Minibinder mutations against sarcosine oxidase subunit gamma

The binder covers a surface of sarcosine oxidase subunit gamma, from Rhodobacterales, made largely of loops, including the tail of the chain. Exposed backbone lies there among nonpolar and charged side chains, and the 78-residue minibinder meets it with its second and third helices. All structures, gains, losses and neutral effects described here are computational estimates, not measurements.

Target sequence: MTKRGTSKMSETETASFPPLNGYITVSKDASIGMITLRGALNSKGLGLAVGKSLPKERSILDAKHMQVAWMSPDELMVLCPKENVAKLEADFQKSLESQHALVADVSDARAVFTLKGANVREVVAKLAPVDMAPGHFGTGEMRRTRFGQIAAAFWMTADDEVKIICFRSVAQYMYQQLCVCAAQGSELDLWT

Starting binder sequence: MSEVYKKLEKRFGKQMSFLNRMMLYVVNGTSERFRQIARTLVRYFKKRGVSKKEIFEFFSSYGLSEEQEKILKEVLEE

Here is the predicted structure of the unmutated complex.
């Protein structure tokens, strides 16, 4: 039998994605909870649980304690502080109990990245086949697309801020792509 | 590799790799996507003094469909 000491501490997963300060900033959000809602989402109670009308196609909205993103005709993604996930998940389970619907906490299965800076649109344009020109994509809109080879969803929270969500299993590859595209000296100045 | 690509690579340096990726996205996409993104790239090149002829040759080096070529001609005249 091999002798092994018990590991006391492992390096935290958040240390694997240090913020990059390029010509825009790349960071990974560790405090965002994510709940997927899939299936028959026409419950009257769902609108009450959200506190407003549900998002329209290709949009994301802010509600009282959450954001709700349209993902497909039968899928919504709810974003909230991680500490609120358990309560919101239970509320959505109740709101959808009479429907053929799935409510699932996917916080640990997804990664969220934040791009911040005046040229964030350009960084997205380097990786995704979306028209990021000012006036053609903006706050309240979202898209499912590919960043390089990686399936992702993204939206703008401000003119200088983008959120990107992808599967955790490809988070390191997403981070590396974003950092290459945001690196000092890689500027294109597409819209300036 | 086309002569126009080599000329533009000389002028734009390392940015050319990102522009090439954007071109590959646009030529392999739908006609609607092609028009939207081509406007951005044509504006980018015009602002930097690339002639309409050079822009047309650059796009054409990626193998445009007949419809894409028509769209590009329209975008170049906007």
């Amino acid at each position: 039998m091999t002798k092994r000491g018990t590991s006391k501490m492992s390096e935290t997963e958040t240390a694997s994605f240090p913020p990059l300060n390029g010509y825009i900033t790349v960071s990974k959000d560790a405090s965002i909870g994510m709940i997927t809602l899939r299936g028959a989402l026409n419950s009257k109670g769902l609108g009450l649980a959200v506190g407003k009308s549900l998002p329209k196609e290709r949009s994301i909205l802010d509600a009282k304690h959450m954001q709700v993103a349209w993902m497909s005709p039968d899928e919504l993604m709810v974003l909230c502080p991680k500490e609120n996930v358990a309560k919101l998940e239970a509320d959505f389970q109740k709101s959808l109990e009479s429907q053929h619907a799935l409510v699932a906490d996917v916080s640990d299965a997804r990664a969220v990245f934040t791009l911040k800076g005046a040229n964030v649109r350009e960084v997205v344009a380097k990786l995704a086949p979306v028209d990021m020109a000012p006036g053609h994509f903006g706050t309240g809109e979202m898209r499912r697309t590919r960043f390089g080879q990686i399936a992702a969803a993204f939206w703008m929270t401000a003119d200088d801020e983008v959120k990107i969500i992808c599967f955790r299993s490809v988070a390191q590859y997403m981070y590396q792509q974003l950092c290459v595209c945001a690196a000092q000296g890689s500027e294109l100045d597409l819209w300036t | 590799m086309s002569e126009v690509y080599k000329k533009l690579e000389k002028r734009f340096g390392k940015q050319m790799s990102f522009l090439n990726r954007m071109m590959l996205y646009v030529v392999n996409g739908t006609s609607e996507r092609f028009r939207q993104i081509a406007r951005t790239l044509v504006r980018y090149f015009k602002k930097r003094g690339v002639s309409k002829k050079e822009i047309f040759e650059f796009f054409s080096s990626y193998g445009l469909s007949e419809e894409q070529e028509k769209i590009l001609k329209e975008v170049l005249e906007e």

Each round mutates the running best, which at first is the starting binder.

1. In the binder, Tyr25 on helix 2 lies against the target's Leu127, Ala128 and Pro129 and hydrogen bonds to the Leu127 backbone, while Thr40 on helix 3 touches the target's Trp191. Does Y25F+T40V rate as positive, negative or null for affinity? Negative, the prediction says. The variant has no reliable placement on the target. Each mutation removes a hydroxyl, and losing the tyrosine's hydrogen bond may matter, but their effects cannot be separated.

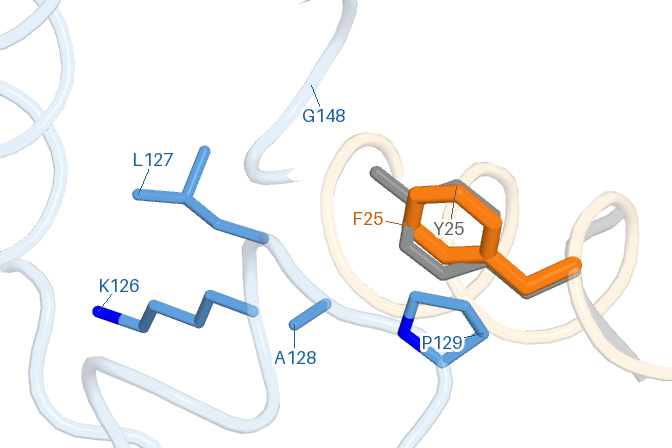
Y25F, with the variant laid onto the earlier design's pose, shows the old side chain in gray, the new one in orange, and target residues Lys126 to Pro129 and Gly148 in blue. These views use one predicted model apiece and draw its polar contacts as dashes; some don't hold up in repeat predictions, and the text doesn't count them.

2. The binder's Arg21, on helix 2, only grazes the target's Lys126 and Leu127, and its Ile37, on helix 3, makes no lasting contact. If the running best acquires R21A+I37A, which way does binding move? Downward, by the computed estimate. No dependable bound arrangement emerges. Such sparse contacts do not explain the loss, though trimming both side chains to a methyl group might remove support within the binder.

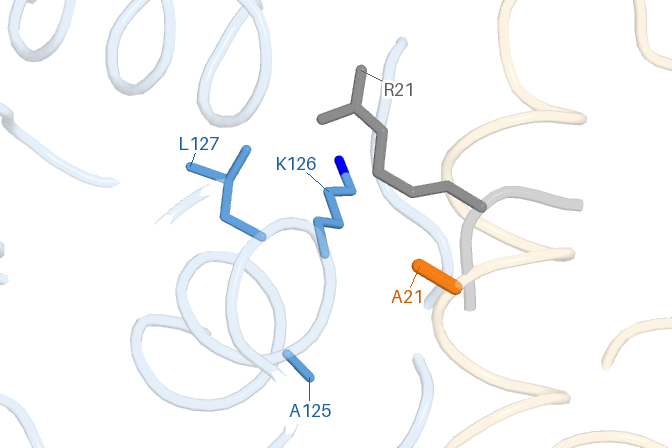
R21A is shown beside the target's Ala125, Lys126 and Leu127.

3. Gln36, on the binder's helix 3, rests against the target's Asp131. Is Q36Y a gain or a loss for binding? A predicted loss. It is unclear how this variant would sit on the target. A bulky aromatic ring may suit the space beside this charged loop residue less well than a flexible, polar side chain does.

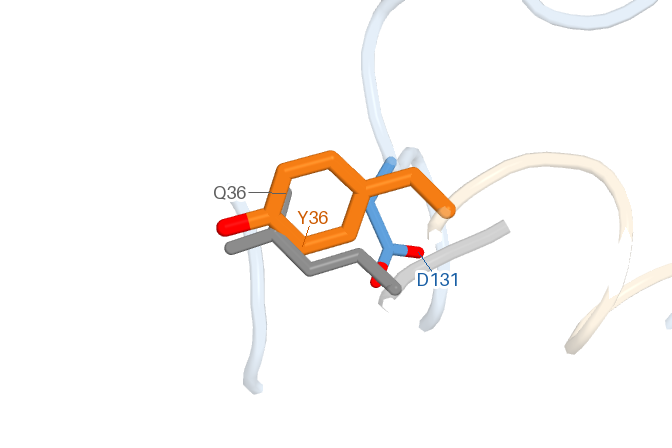
Q36Y is shown with the target's Asp131.

4. The binder's Ile37 has no steady partner on the target. How does I37V rate for affinity? Negative, as modelled. The complex is too uncertain to yield new contacts, and the old ones offer no explanation. Valine keeps the branching of isoleucine but is a carbon shorter, so reach may count here.

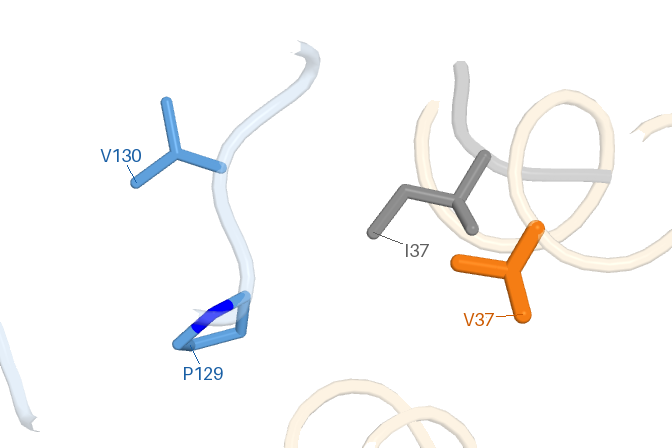
I37V appears near the target's Pro129 and Val130.

5. Lys47, on the binder's helix 3, hydrogen bonds to the backbone of the target's last residue, Thr192. Where would K47M take binding? Down, according to the prediction. The variant finds no convincing position on the target. Methionine is similar in length but lacks the charged amino group, so it probably gives up a polar hold on the target's tail.

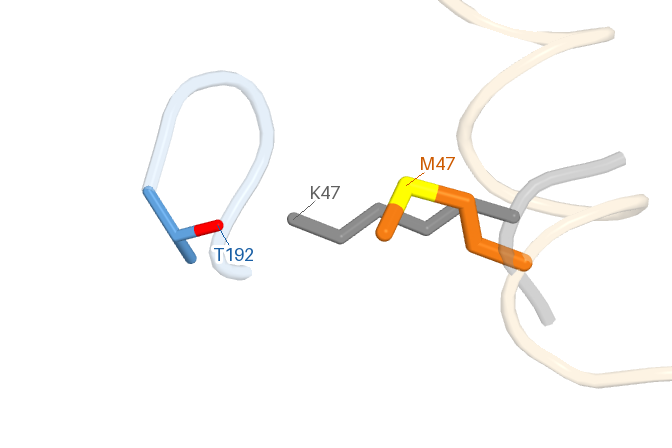
K47M is drawn with the target's Thr192.

6. Arg33, on the binder's helix 3, hydrogen bonds to the backbone of the target's Pro129. Would you call R33Q a gain or a loss? A large predicted gain, and this variant becomes the running best. Gln33 now packs against Pro129, and contacts shift around it. The binder's Met22 moves from the target's Leu190 to Lys126. Its Tyr25 gives up the hydrogen bond to the target's Leu127, touches Gly148 and bonds to Arg146 through its own backbone, while its Gln15 loses a bond to the target's Gly185 backbone. The shorter, neutral side chain may let the binder settle differently, perhaps by taking a positive charge away from the neighborhood of Arg146.

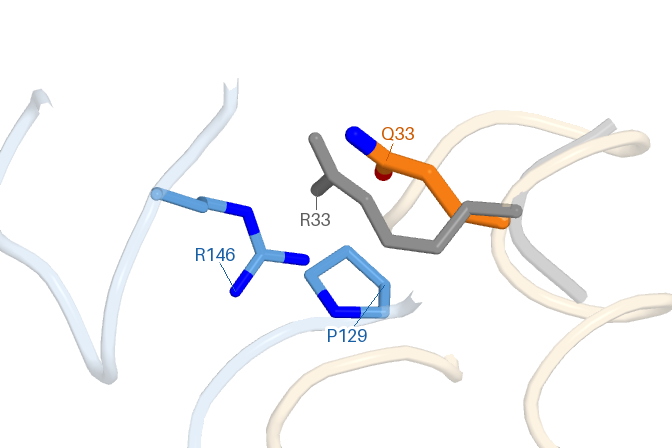
R33Q is shown with the target's Pro129 and Arg146, with the old binder laid onto the new pose.

7. The binder's Phe18, on helix 2, nestles among the target's Lys126, Val180, Cys181, Ser186 and Leu188. Its Gln36 now touches the target's Pro129, Val130 and Asp131 and bonds to the Asp131 backbone. Is F18V+Q36F positive, negative or null for affinity? The computed effect is negative. Val18 reaches only Lys126 and Leu188, and Phe36 keeps Val130 and Asp131 but cannot form the hydrogen bond. Elsewhere, the binder's Arg43 gains a bond to the target's tail as its Arg48 loses one. A less well filled patch around position 18, the missing bond at 36, or both could be responsible.

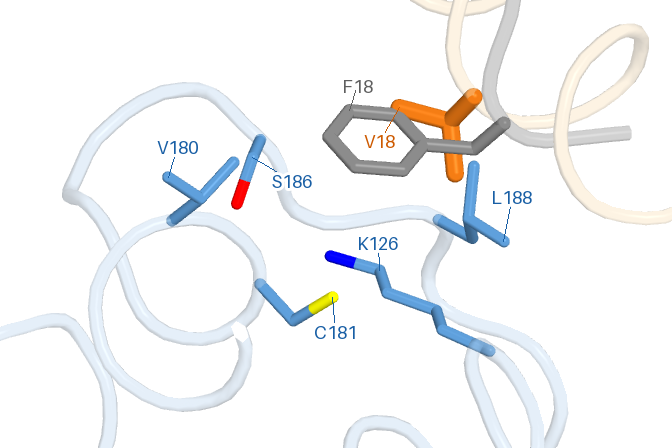
F18V is shown among the target's Lys126, Val180, Cys181, Ser186 and Leu188.

8. Gly29, in the loop between the binder's contact helices, brushes the target's Arg146, and the binder's Ile37 now rests on the target's Pro129. Suppose the running best takes on G29N+I37K: which way does binding go? Steeply down, in the prediction. No trustworthy picture of the complex results. Asparagine may crowd a turn that suits glycine, or lysine may put a charge against the nonpolar proline ring. Neither is tested alone.

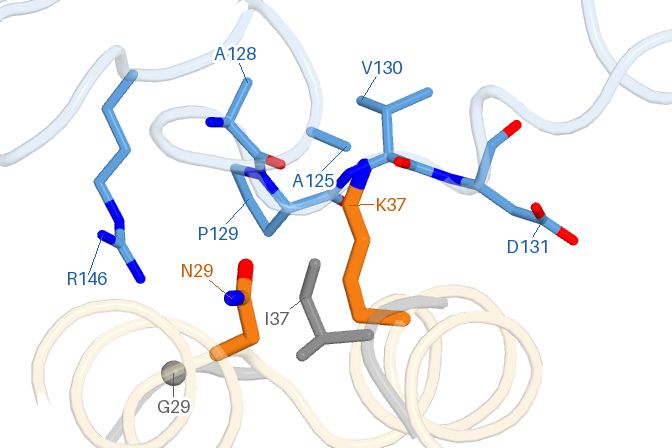
G29N+I37K, with the variant laid onto the earlier design's pose, is shown with target residues including Pro129, Val130 and Arg146.

9. The binder's Thr40 now sits against Leu190 in the target's tail. Does T40Y amount to a gain or a loss? A large loss is predicted. The variant cannot be placed with any assurance. A likely reading is that helix 3 passes too close to the target here to accommodate a tyrosine ring.

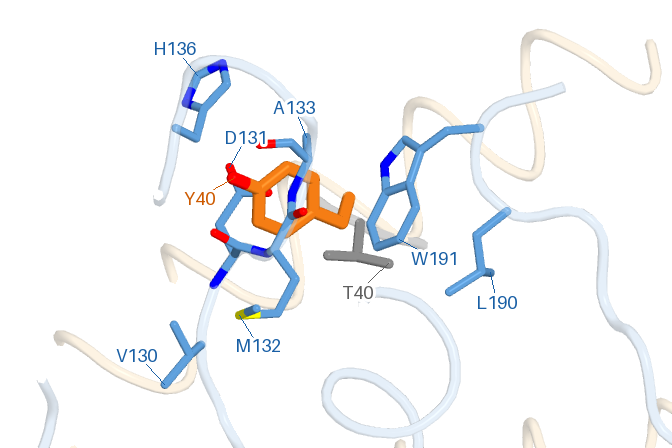
T40Y, with the variant laid onto the earlier design's pose, is shown with target residues including Asp131, His136, Leu190 and Trp191.

10. Gln15, on the binder's helix 2, touches the target's Leu188 and bonds to the Glu187 backbone. The binder's Gln36 lies along the target's Pro129 to Asp131 and bonds to the Asp131 backbone. How would you rate Q15K+Q36E for affinity? Positive, by the computed estimate, and both mutations join the running best. Glu36 lets go of Pro129, keeps the other contacts and adds a salt bridge to the target's Arg143. The binder's Glu32 also pairs with the target's Arg58. Lys15 stays on Leu188 without the bond to Glu187, and the binder's Arg48 loses its bond to the Leu188 backbone. Glutamate plausibly helps by keeping the shape of glutamine while matching a nearby positive charge, though the gain belongs to the pair.

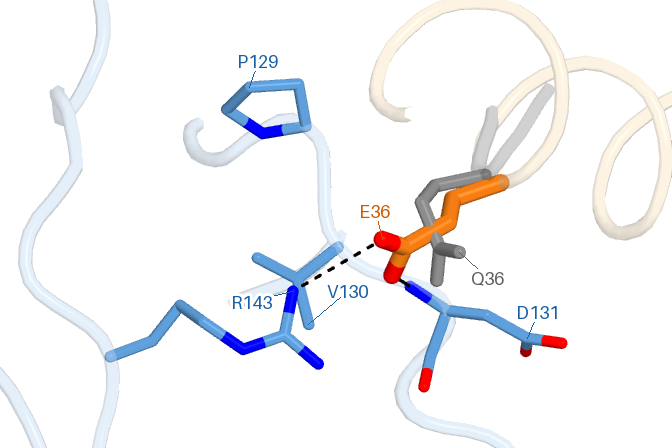
Q36E is shown with the target's Pro129, Val130, Asp131 and Arg143.

11. Met22, on the binder's helix 2, leans on the target's Lys126. In which direction would M22R move binding? Downward, as modelled. Arg22 hydrogen bonds to the target's backbone at Lys126 and Ala128, but its neighbors rearrange. The binder's Phe18 trades the target's Cys181 and Ser186 for Leu190, and its Tyr25 trades the target's Leu127 for Pro129 and a bond to the Gly148 backbone. The new bonds may not repay the disturbed packing and the cost of drawing a charge out of water.

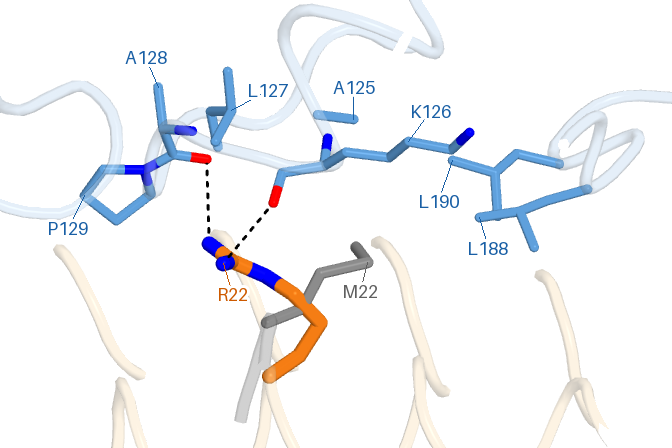
M22R appears with the target's Ala125 to Pro129, Leu188 and Leu190.

12. The binder's Val26, on helix 2, touches the target's Pro129, while its Arg39, on helix 3, only skims the target's Asp131 and His136. Is V26W+R39H a gain or a loss, in your view? Seemingly neither: the prediction is a wash, and the running best stands. Trp26 spreads over the target's Ala128, Pro129 and Arg146, and His39 hardly reaches Asp131. The binder's Tyr25, however, loses its contacts with the target's Leu127 and Arg146. The larger ring may simply replace what its neighbor gives up.

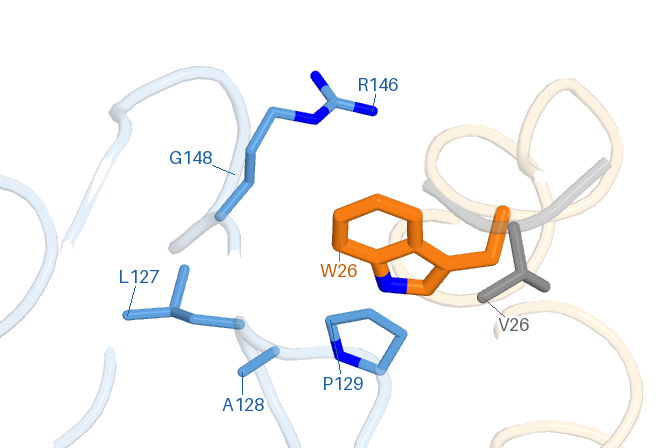
V26W is shown with the target's Leu127, Ala128, Pro129, Arg146 and Gly148.

13. The binder's Lys15 lies against the target's Leu188. Does K15R count as positive, negative or null for affinity? About null in the prediction, so lysine stays. Arg15 keeps the Leu188 contact and forms a salt bridge with the target's Asp189. Both side chains are long and positive, and a salt bridge may add little if water competes for the charges.

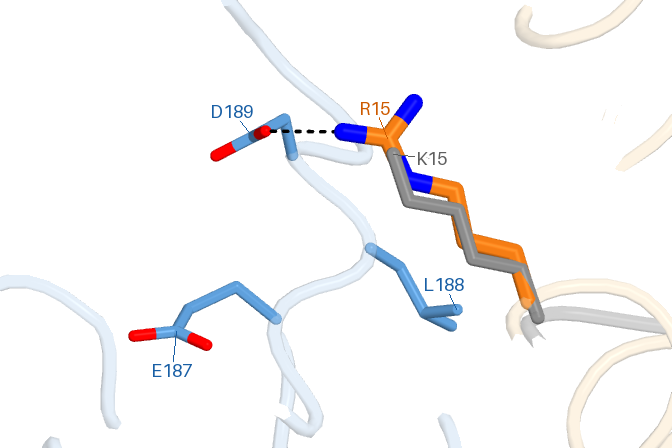
K15R is drawn beside the target's Glu187, Leu188 and Asp189.

14. The binder's Ile37 still rests on the target's Pro129. If the running best acquires I37Q, where does binding go? Upward, by the computed estimate, and the mutation is carried forward. Gln37 also rests on Pro129, so the contacts do not explain the gain. Perhaps a longer, uncharged side chain with a polar tip suits a place where proline sits beside exposed backbone.

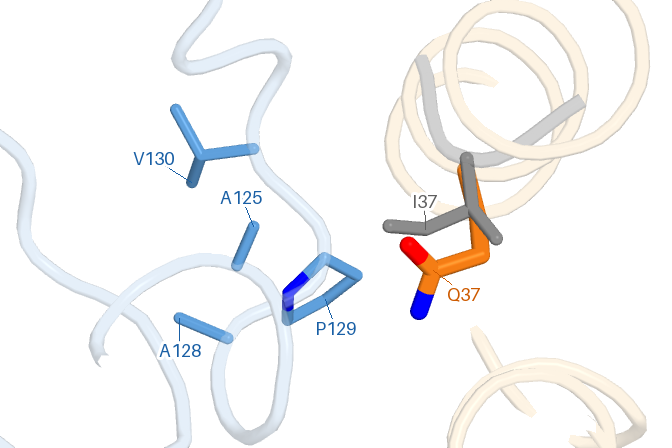
I37Q is shown with the target's Ala125, Ala128, Pro129 and Val130.

15. The binder's Tyr25 touches the target's Leu127 and Gly148, and its backbone bonds to the target's Arg146. Is Y25F on its own a gain or a loss? A predicted loss, so tyrosine stays. Phe25 lies on the target's Leu127, Ala128 and Pro129, without the Gly148 and Arg146 contacts. The binder's Gln33 also loses a hydrogen bond to Arg146, and its Glu36 stops packing against the target's Asp131. The hydroxyl may help position the ring and its neighbors, even though the bond from residue 25 comes from its backbone.

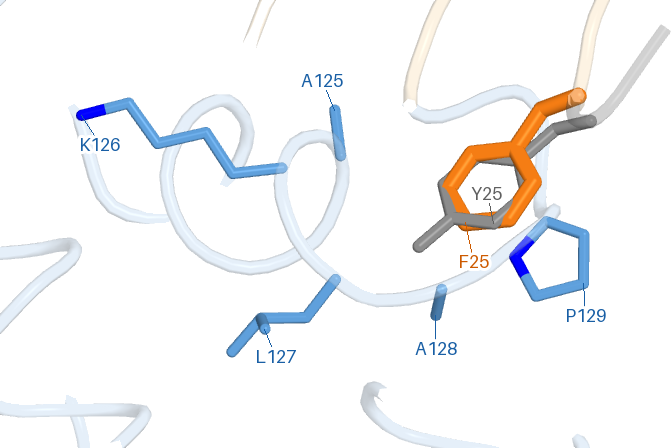
Y25F is shown with the target's Ala125 to Pro129, with the old binder laid onto the new pose.

The best design overall carries Q15K+R33Q+Q36E+I37Q. It is predicted to bind far better than the start, and its interface is modelled with confidence.

Final binder sequence: MSEVYKKLEKRFGKKMSFLNRMMLYVVNGTSEQFREQARTLVRYFKKRGVSKKEIFEFFSSYGLSEEQEKILKEVLEE

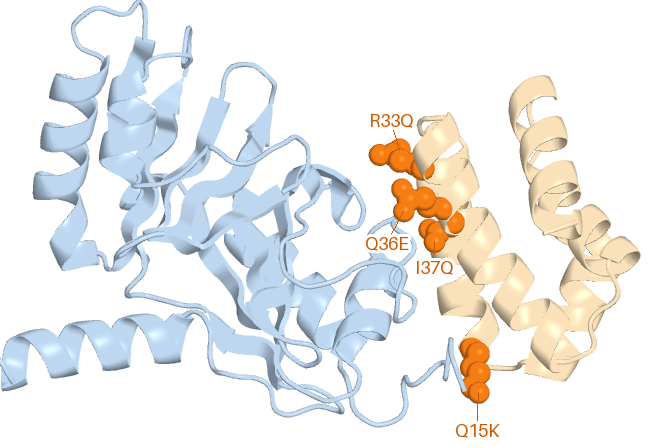
The whole final complex has the target in pale blue and the binder in pale orange, with the side chains of Q15K+R33Q+Q36E+I37Q as orange spheres.

What, then, does this target want from a binder? Around its Pro129, the predictions favor neutral, polar side chains of medium length: glutamine at binder position 33, the clearest single gain, and glutamine at 37. They also favor glutamate at 36, tested only together with Q15K, which holds the target's Asp131 backbone and pairs with Arg143. The binder's Glu32 and Arg43 extend this charge matching to the target's Arg58 and Asp131, respectively.

On binder helix 2, the predictions favor tyrosine at 25, nonpolar methionine at 22 and probably a large ring at 18, with lysine or arginine serving about equally at 15. Along the target's tail, they favor the binder's compact Thr40, which joins its Tyr44 against the target's Leu190, and a hydrogen bond donor such as lysine at 47.

The predictions argue against aromatic rings at binder positions 36 and 40, arginine at 22 or 33, phenylalanine at 25, methionine at 47 and a shorter side chain at 37. Lysine at 37 and asparagine at 29 also call for caution, though they are tested only as a pair.